# Minibinder interface on an Elusimicrobiota response regulatory domain

A helical methionine on the target, ringed by aliphatic and aromatic binder side chains, is the most distinctive residue of this site. The target is a response regulatory domain-containing protein from unclassified Elusimicrobiota, possibly represented by just one domain, and the binder has 80 residues. All structures and outcomes here are computed, with no affinity measurements behind them.

Target sequence: MPAPVYILIVDDDPMILDLMTATLESAGYRVTTATDAWQEVVQAQGLKIGLVISDIQMPGVGTGVDAVKHLRSLPTISPLLPVIFMTGLSLERAREMIPKDPKIRLIGKPLNFEELRVAIRELTGIDRPL

Starting design: HRRRRRRRDRLDRAERIFDRIFERVLERRIRRAERDGGGNRREVRRAFKRRFFTREYREQMIEFIERNPGYYERRFARNQ

Folding the sequences together gives this model.
């Protein structure tokens, strides 16, 4: 029997986490959250994660990019785990920070949920109105 | 005229949605602090407001909510 697959949202702003969780759950996704890189690893080891939506700028060790690189290196995690990064930086600057990777997308803050829907479809093939 | 009124109505709804999210997140934080034995409700509320109820933060978040016609906007449009 397959375990349910989750979207993991990583952001240190609990208001953003609450809003995004409510929106994605109402669209039918299973969602879990983390406020830092440590919680991100814990969630990813405890649940089957099919997509990470993460802020580039997080408290802790390095950036959100560093946290995802670490996550994808774990033996229980796919190195092809899809990722959407969110950034308050200019997109030009943020693109310099992230690897060239067909499984990674970048969205500017403040988030537009239609852009999020498109990125989810491109990465997972799942298209649900948000 | 109608276009301006419709945007004002969306901003008013977004403000009400912000207030509900703010109170829900704050209450969860208060309950967590009480469970951990470390929190005074008033002190937790004051600290939370200092970070998440400033004019700048509030305006940015209201704009975010208004621009994202998601679950909260659809849910609250009928009840507001």

That methionine is Met15. The site also includes the target's acidic Asp13 and Asp18 and a hydrophobic patch around Leu19 and Phe113. Swaps always refer to the binder, and each design is built on and compared with the current lead, initially the starting design.

## The Met15 surround and the site's edges

I21R+Y57L+I65M is predicted to be strongly deleterious. Binder Ile21 lies against target Met15, Asp18 and Leu19, while binder Tyr57 covers Met15 and hydrogen-bonds to target Asp13; the binder's Ile65 only grazes Leu19. The variant cannot be placed with confidence, perhaps because arginine brings charge into a greasy contact and leucine cannot make the hydrogen bond.

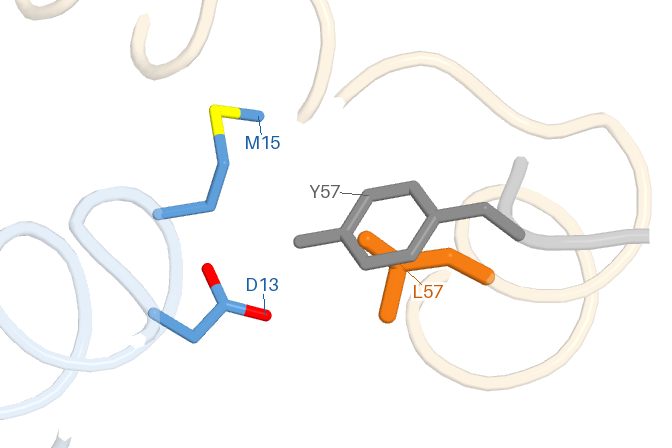
Y57L overlaid on the lead's pose near target Asp13 and Met15, with the old side chain gray, the new one orange and target residues blue. Only one of the repeated predictions is pictured each time, with dashes for its possible hydrogen bonds; the text goes by what most predictions agree on, which may be fewer bonds.

For R51Y+Y71I, the prediction is also strongly deleterious. Binder Arg51 forms a salt bridge with target Asp12, and binder Tyr71 rests on target Ala22, Thr23 and Ser26. The swaps remove a charge and a ring, and no reliable pose remains to show which matters.

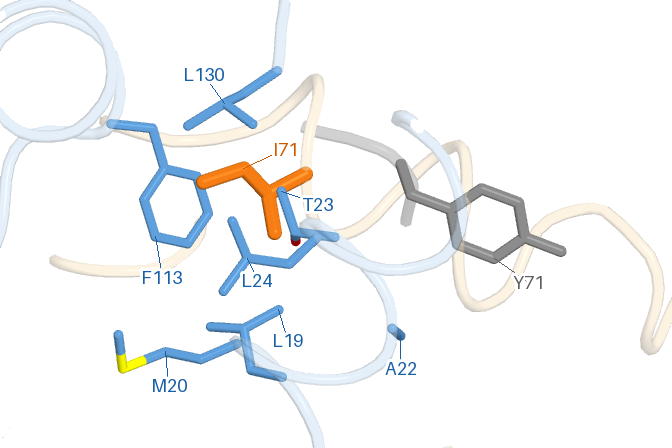
Y71I overlaid on the lead's pose, with target residues including Leu19, Ala22, Thr23 and Phe113.

F48Y+Y72R is predicted to be highly deleterious. Binder Phe48 touches target Met15, and binder Tyr72 covers target Leu19 and Ala22. Adding a hydroxyl and a charge may suit these nonpolar surfaces poorly, though the modelled complex is too uncertain to tell.

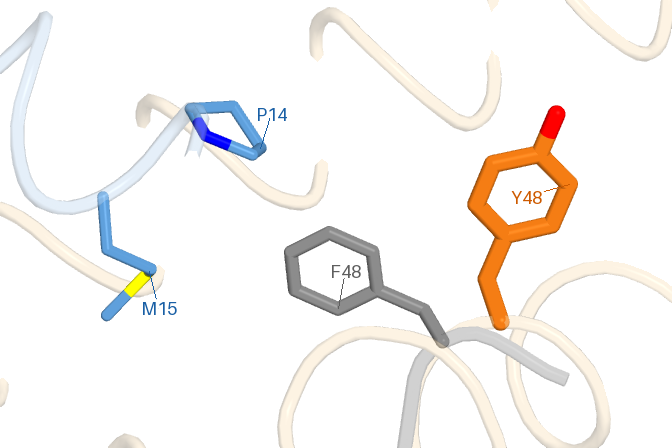
F48Y overlaid on the lead's pose beside target Pro14 and Met15.

Q60K+R67K comes out neutral in the prediction. Binder position 60 has no lasting target contact with either side chain, and Lys67 brushes target Pro110 just as Arg67 does. Binder Arg51 gains a hydrogen bond to the backbone of target Asp12, but the starting design remains the current lead.

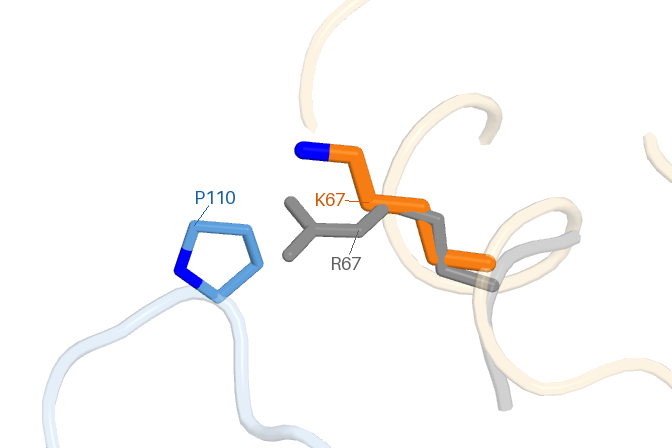
R67K beside target Pro110.

## Helix 1 and the target's Asp18

F22L+R24Q+R74L is predicted to be strongly deleterious, leaving no dependable pose. In the lead, binder Phe22 meets target Met15, binder Arg24 pairs with target Asp18, and binder Arg74 hydrogen-bonds to the backbone of target Leu130. Less cover for the methionine and the loss of two positive charges could each contribute.

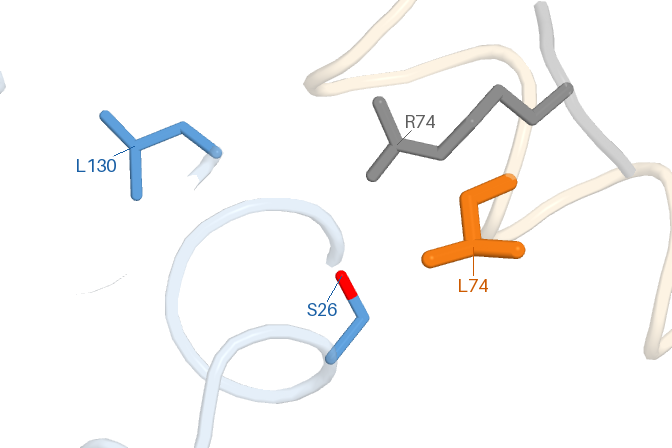
R74L overlaid on the lead's pose near target Ser26 and Leu130.

With F18R+R28Y+R67A, the predicted effect is severely deleterious. Binder Phe18 sits on target Met15, binder Arg28 also salt-bridges to target Asp18, and binder Arg67 is peripheral. The loss of a clear pose may reflect charge arriving at the methionine while leaving the aspartate.

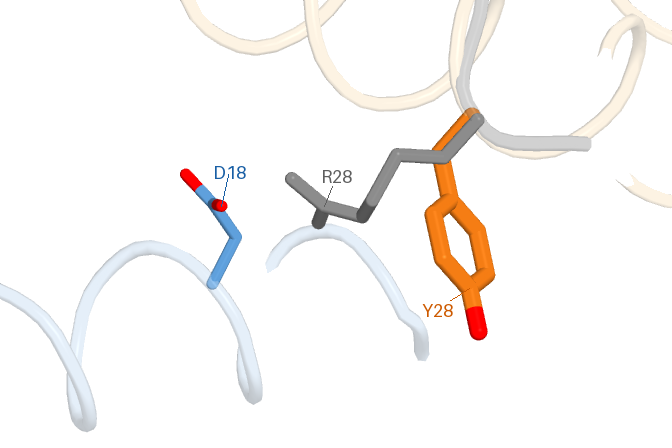
R28Y overlaid on the lead's pose beside target Asp18.

V25A+R67S is predicted to be strongly deleterious too. Binder Val25 fits against target Pro14, Met15 and Asp18, and alanine would probably leave a gap there. Since binder Arg67 only skims target Pro110, the valine is the likelier cause of the uncertain placement, although it is not changed alone.

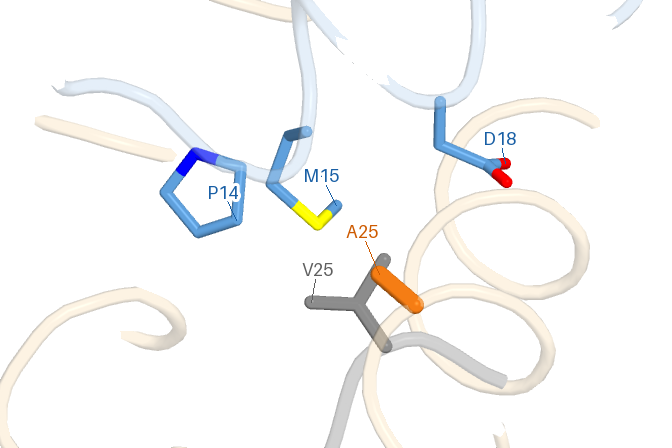
V25A with target Pro14, Met15 and Asp18.

V25A+R28Y+P69I yields another strongly deleterious prediction, with no trustworthy pose. It trims the same valine, removes the charge binder Arg28 offers target Asp18, and replaces a binder loop proline that scarcely reaches target Leu130. Packing, charge pairing and loop shape could all suffer.

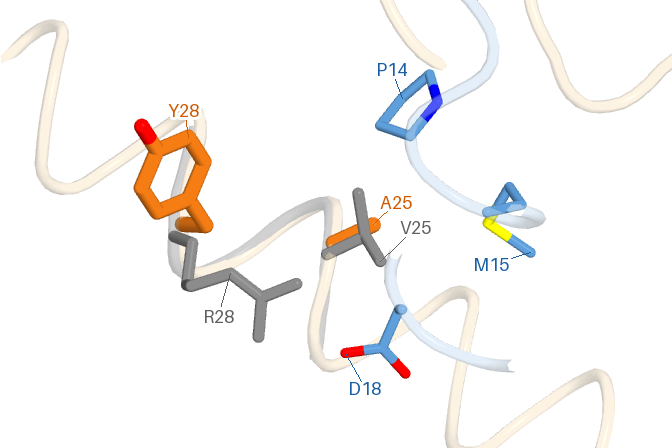
V25A and R28Y overlaid on the lead's pose near target Pro14, Met15 and Asp18.

## Aromatic contacts on helices 2 and 3

F22E+F52L+F64M is predicted to be highly deleterious. Binder Phe22 and Phe52 flank target Met15, with Phe52 also reaching target Pro14. Binder Phe64 spans target Ile16, Leu19, Pro110, Leu111 and Phe113. No convincing complex emerges, plausibly because the rings are lost and a carboxylate arrives beside the methionine.

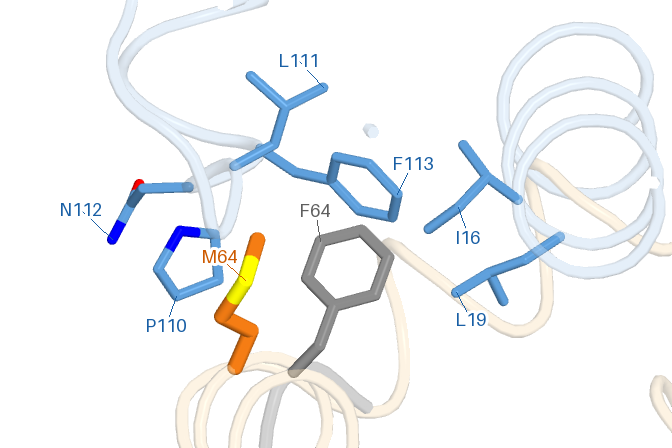
F64M overlaid on the lead's pose among target Ile16, Leu19, Pro110, Leu111, Asn112 and Phe113.

The model rates F48I+R51K+R74K strongly deleterious and cannot settle on a pose. Isoleucine keeps the hydrophobicity that binder Phe48 presents to target Met15, and the lysines keep the charges facing target Asp12 and Leu130. Side-chain shape and reach therefore seem to matter at one or more of these positions.

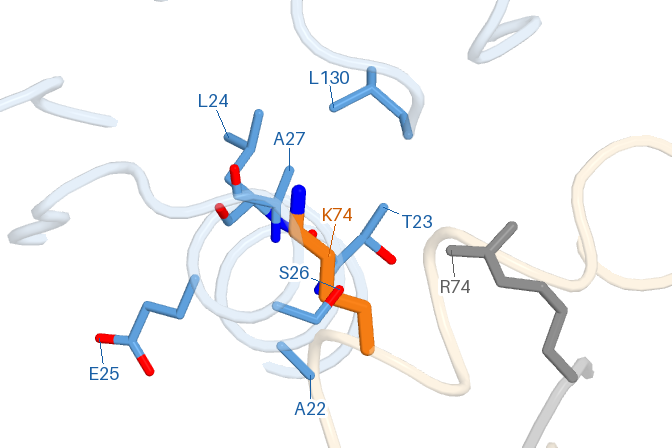
R74K overlaid on the lead's pose near target Ala22 through Ala27 and Leu130.

R28H+Y57D+F64Q is predicted to be severely deleterious. The variant has no reliable placement, but histidine would probably weaken the pairing with target Asp18, and aspartate would put a like charge near target Asp13. Glutamine also brings a polar amide to the hydrophobic patch that binder Phe64 covers.

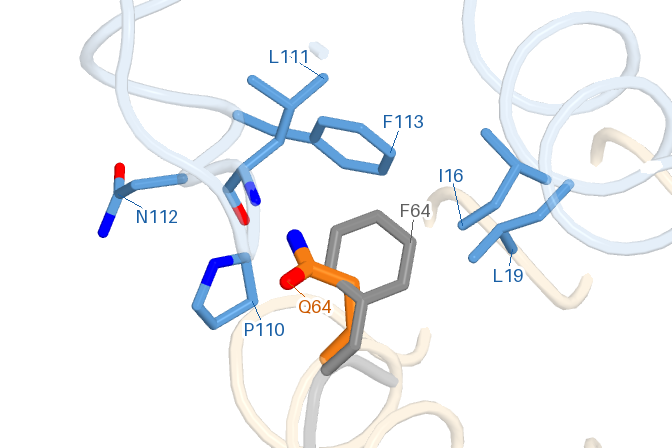
F64Q overlaid on the lead's pose, with target residues including Ile16, Leu19 and Phe113.

## The end of helix 3 and the following loop

R32K+Q60K+Y71I is predicted to be beneficial. Binder positions 32 and 60 make no persistent target contact before or after. Where binder Tyr71 lies along target Ala22, Thr23 and Ser26, Ile71 turns to target Leu19 and Phe113, a natural setting for a branched hydrocarbon. This may explain the gain, though Y71I is not isolated, and it casts suspicion on R51Y in the earlier pairing. All three swaps carry forward into the new current lead.

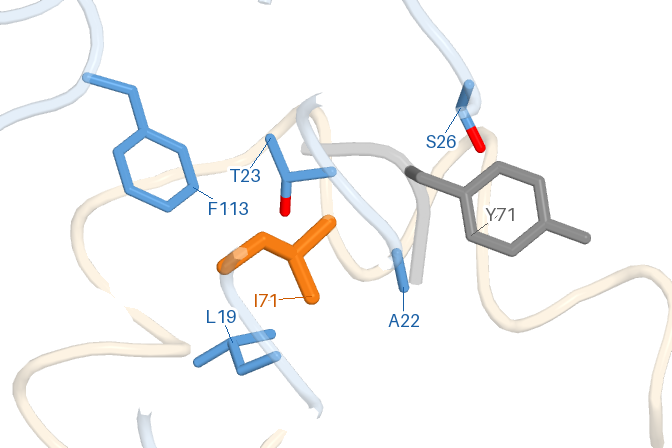
Y71I with target Leu19, Ala22, Thr23, Ser26 and Phe113.

For M61L+R74H, the predicted effect is beneficial as well. Binder Met61 touches target Met15, Ile16 and Leu19, whereas Leu61 keeps only Met15. Binder His74 gives up the arginine's hydrogen bond and packing with target Leu130, while binder Phe76 comes to rest on target Ala22. The direct contacts do not explain the gain, although a rearranged loop might. Both swaps are kept, and this design becomes the current lead.

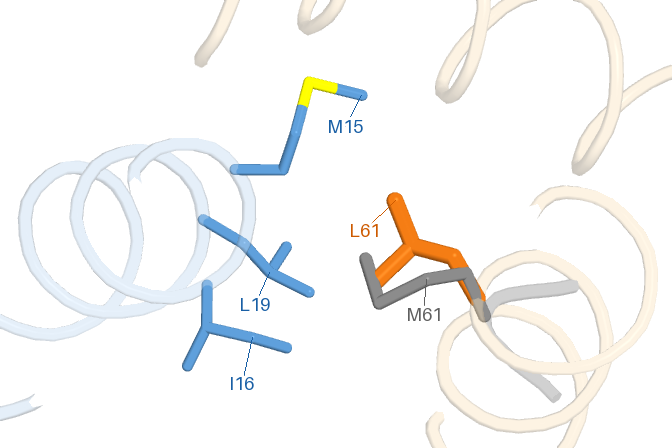
M61L with target Met15, Ile16 and Leu19.

## Helix 2 and the Pro14 side of the site

R51Y+R67K is predicted to be strongly deleterious, with no credible pose. Neither binder arginine holds a stable target contact in the current lead, so contacts offer no explanation. R67K appears earlier in a neutral design, which points tentatively to R51Y.

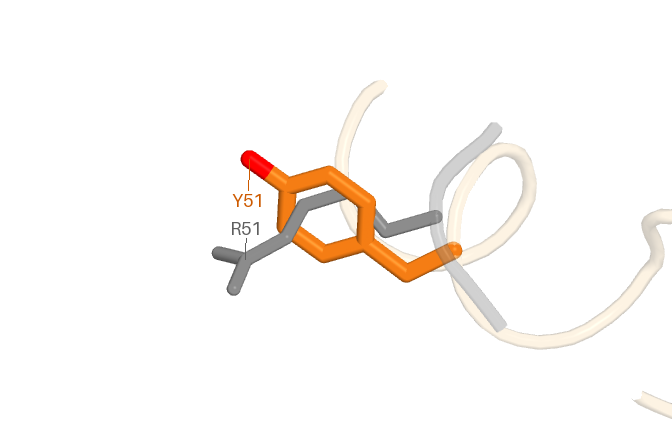
R51Y overlaid on the lead's pose, with no target residue near enough to draw.

A highly deleterious prediction follows for F52S+F53E. Binder Phe52 covers target Pro14 and Met15, which a small polar serine could hardly do. Binder Phe53 has no consistent target contact but may support the binder's own fold, so either swap could underlie the uncertain pose.

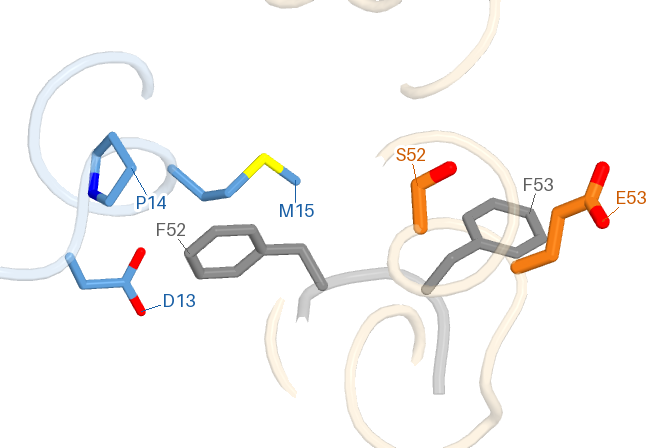
F52S and F53E overlaid on the lead's pose near target Asp13, Pro14 and Met15.

R51Y+F64Q is predicted to be strongly deleterious. Binder Arg51 has no regular partner on the target, but binder Phe64 still bridges target Ile16, Leu19, Pro110, Leu111 and Phe113. Glutamine seems a poor match there, yet both swaps are already suspect and no dependable pose separates them.

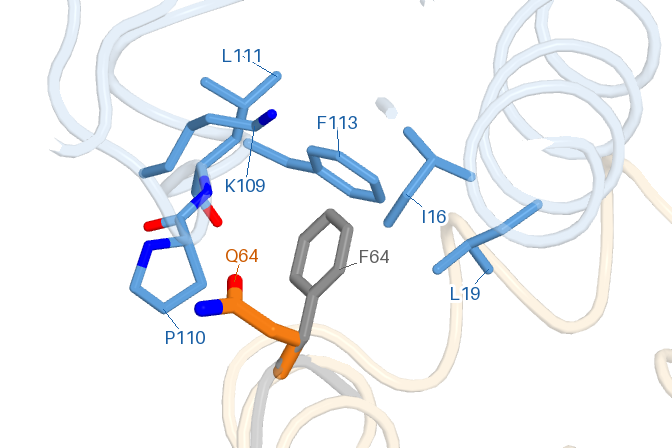
F64Q overlaid on the lead's pose among target Ile16, Leu19, Lys109, Pro110, Leu111 and Phe113.

R29K+R51Y is likewise predicted to be strongly deleterious, with placement again unclear. Binder Arg29 just brushes target Pro14, and lysine keeps its charge. Tyrosine at binder position 51 is thus the likelier problem, as every design carrying it fares badly, though contacts do not reveal why.

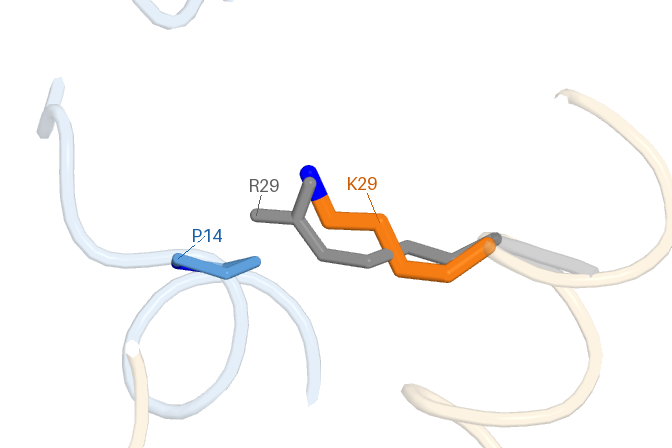
R29K overlaid on the lead's pose beside target Pro14.

## The interface as a whole

The best design carries R32K+Q60K+M61L+Y71I+R74H. It is predicted to be far better than the start, with a confidently modelled interface.

Best design: HRRRRRRRDRLDRAERIFDRIFERVLERRIRKAERDGGGNRREVRRAFKRRFFTREYREKLIEFIERNPGIYEHRFARNQ

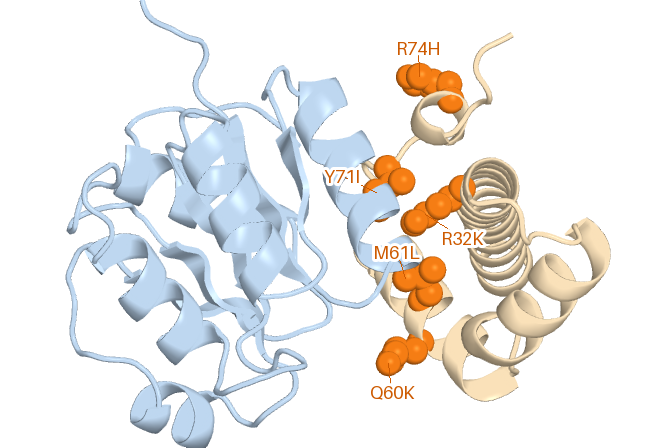
The whole complex, with the target pale blue, the binder pale orange and the side chains changed from the start as orange spheres.

The predictions favor a close hydrophobic enclosure for target Met15, supplied by binder Phe18, Ile21, Phe22, Val25, Phe48, Phe52, Tyr57 and Leu61. At its edge they favor a hydrogen bond from binder Tyr57 to target Asp13, and salt bridges from binder Arg24 and Arg28 to target Asp18.

Around target Leu19 and Phe113, the favored design offers an aromatic ring at binder position 64 and a branched aliphatic side chain at 71, with binder Asn68 hydrogen-bonding to the backbone of target Leu111 and Phe113. Further along the loop, binder Phe76 covers target Leu19 and Ala22, and binder Arg75 meets target Ser26 and the Leu130 backbone.

The predictions disfavor designs that add charge or polarity around target Met15, shrink binder Val25 or Phe52, replace binder Phe64, remove the arginines facing target Asp18, or put tyrosine at binder position 51. Every swap is assessed in combination, so these preferences are inferred from patterns across designs.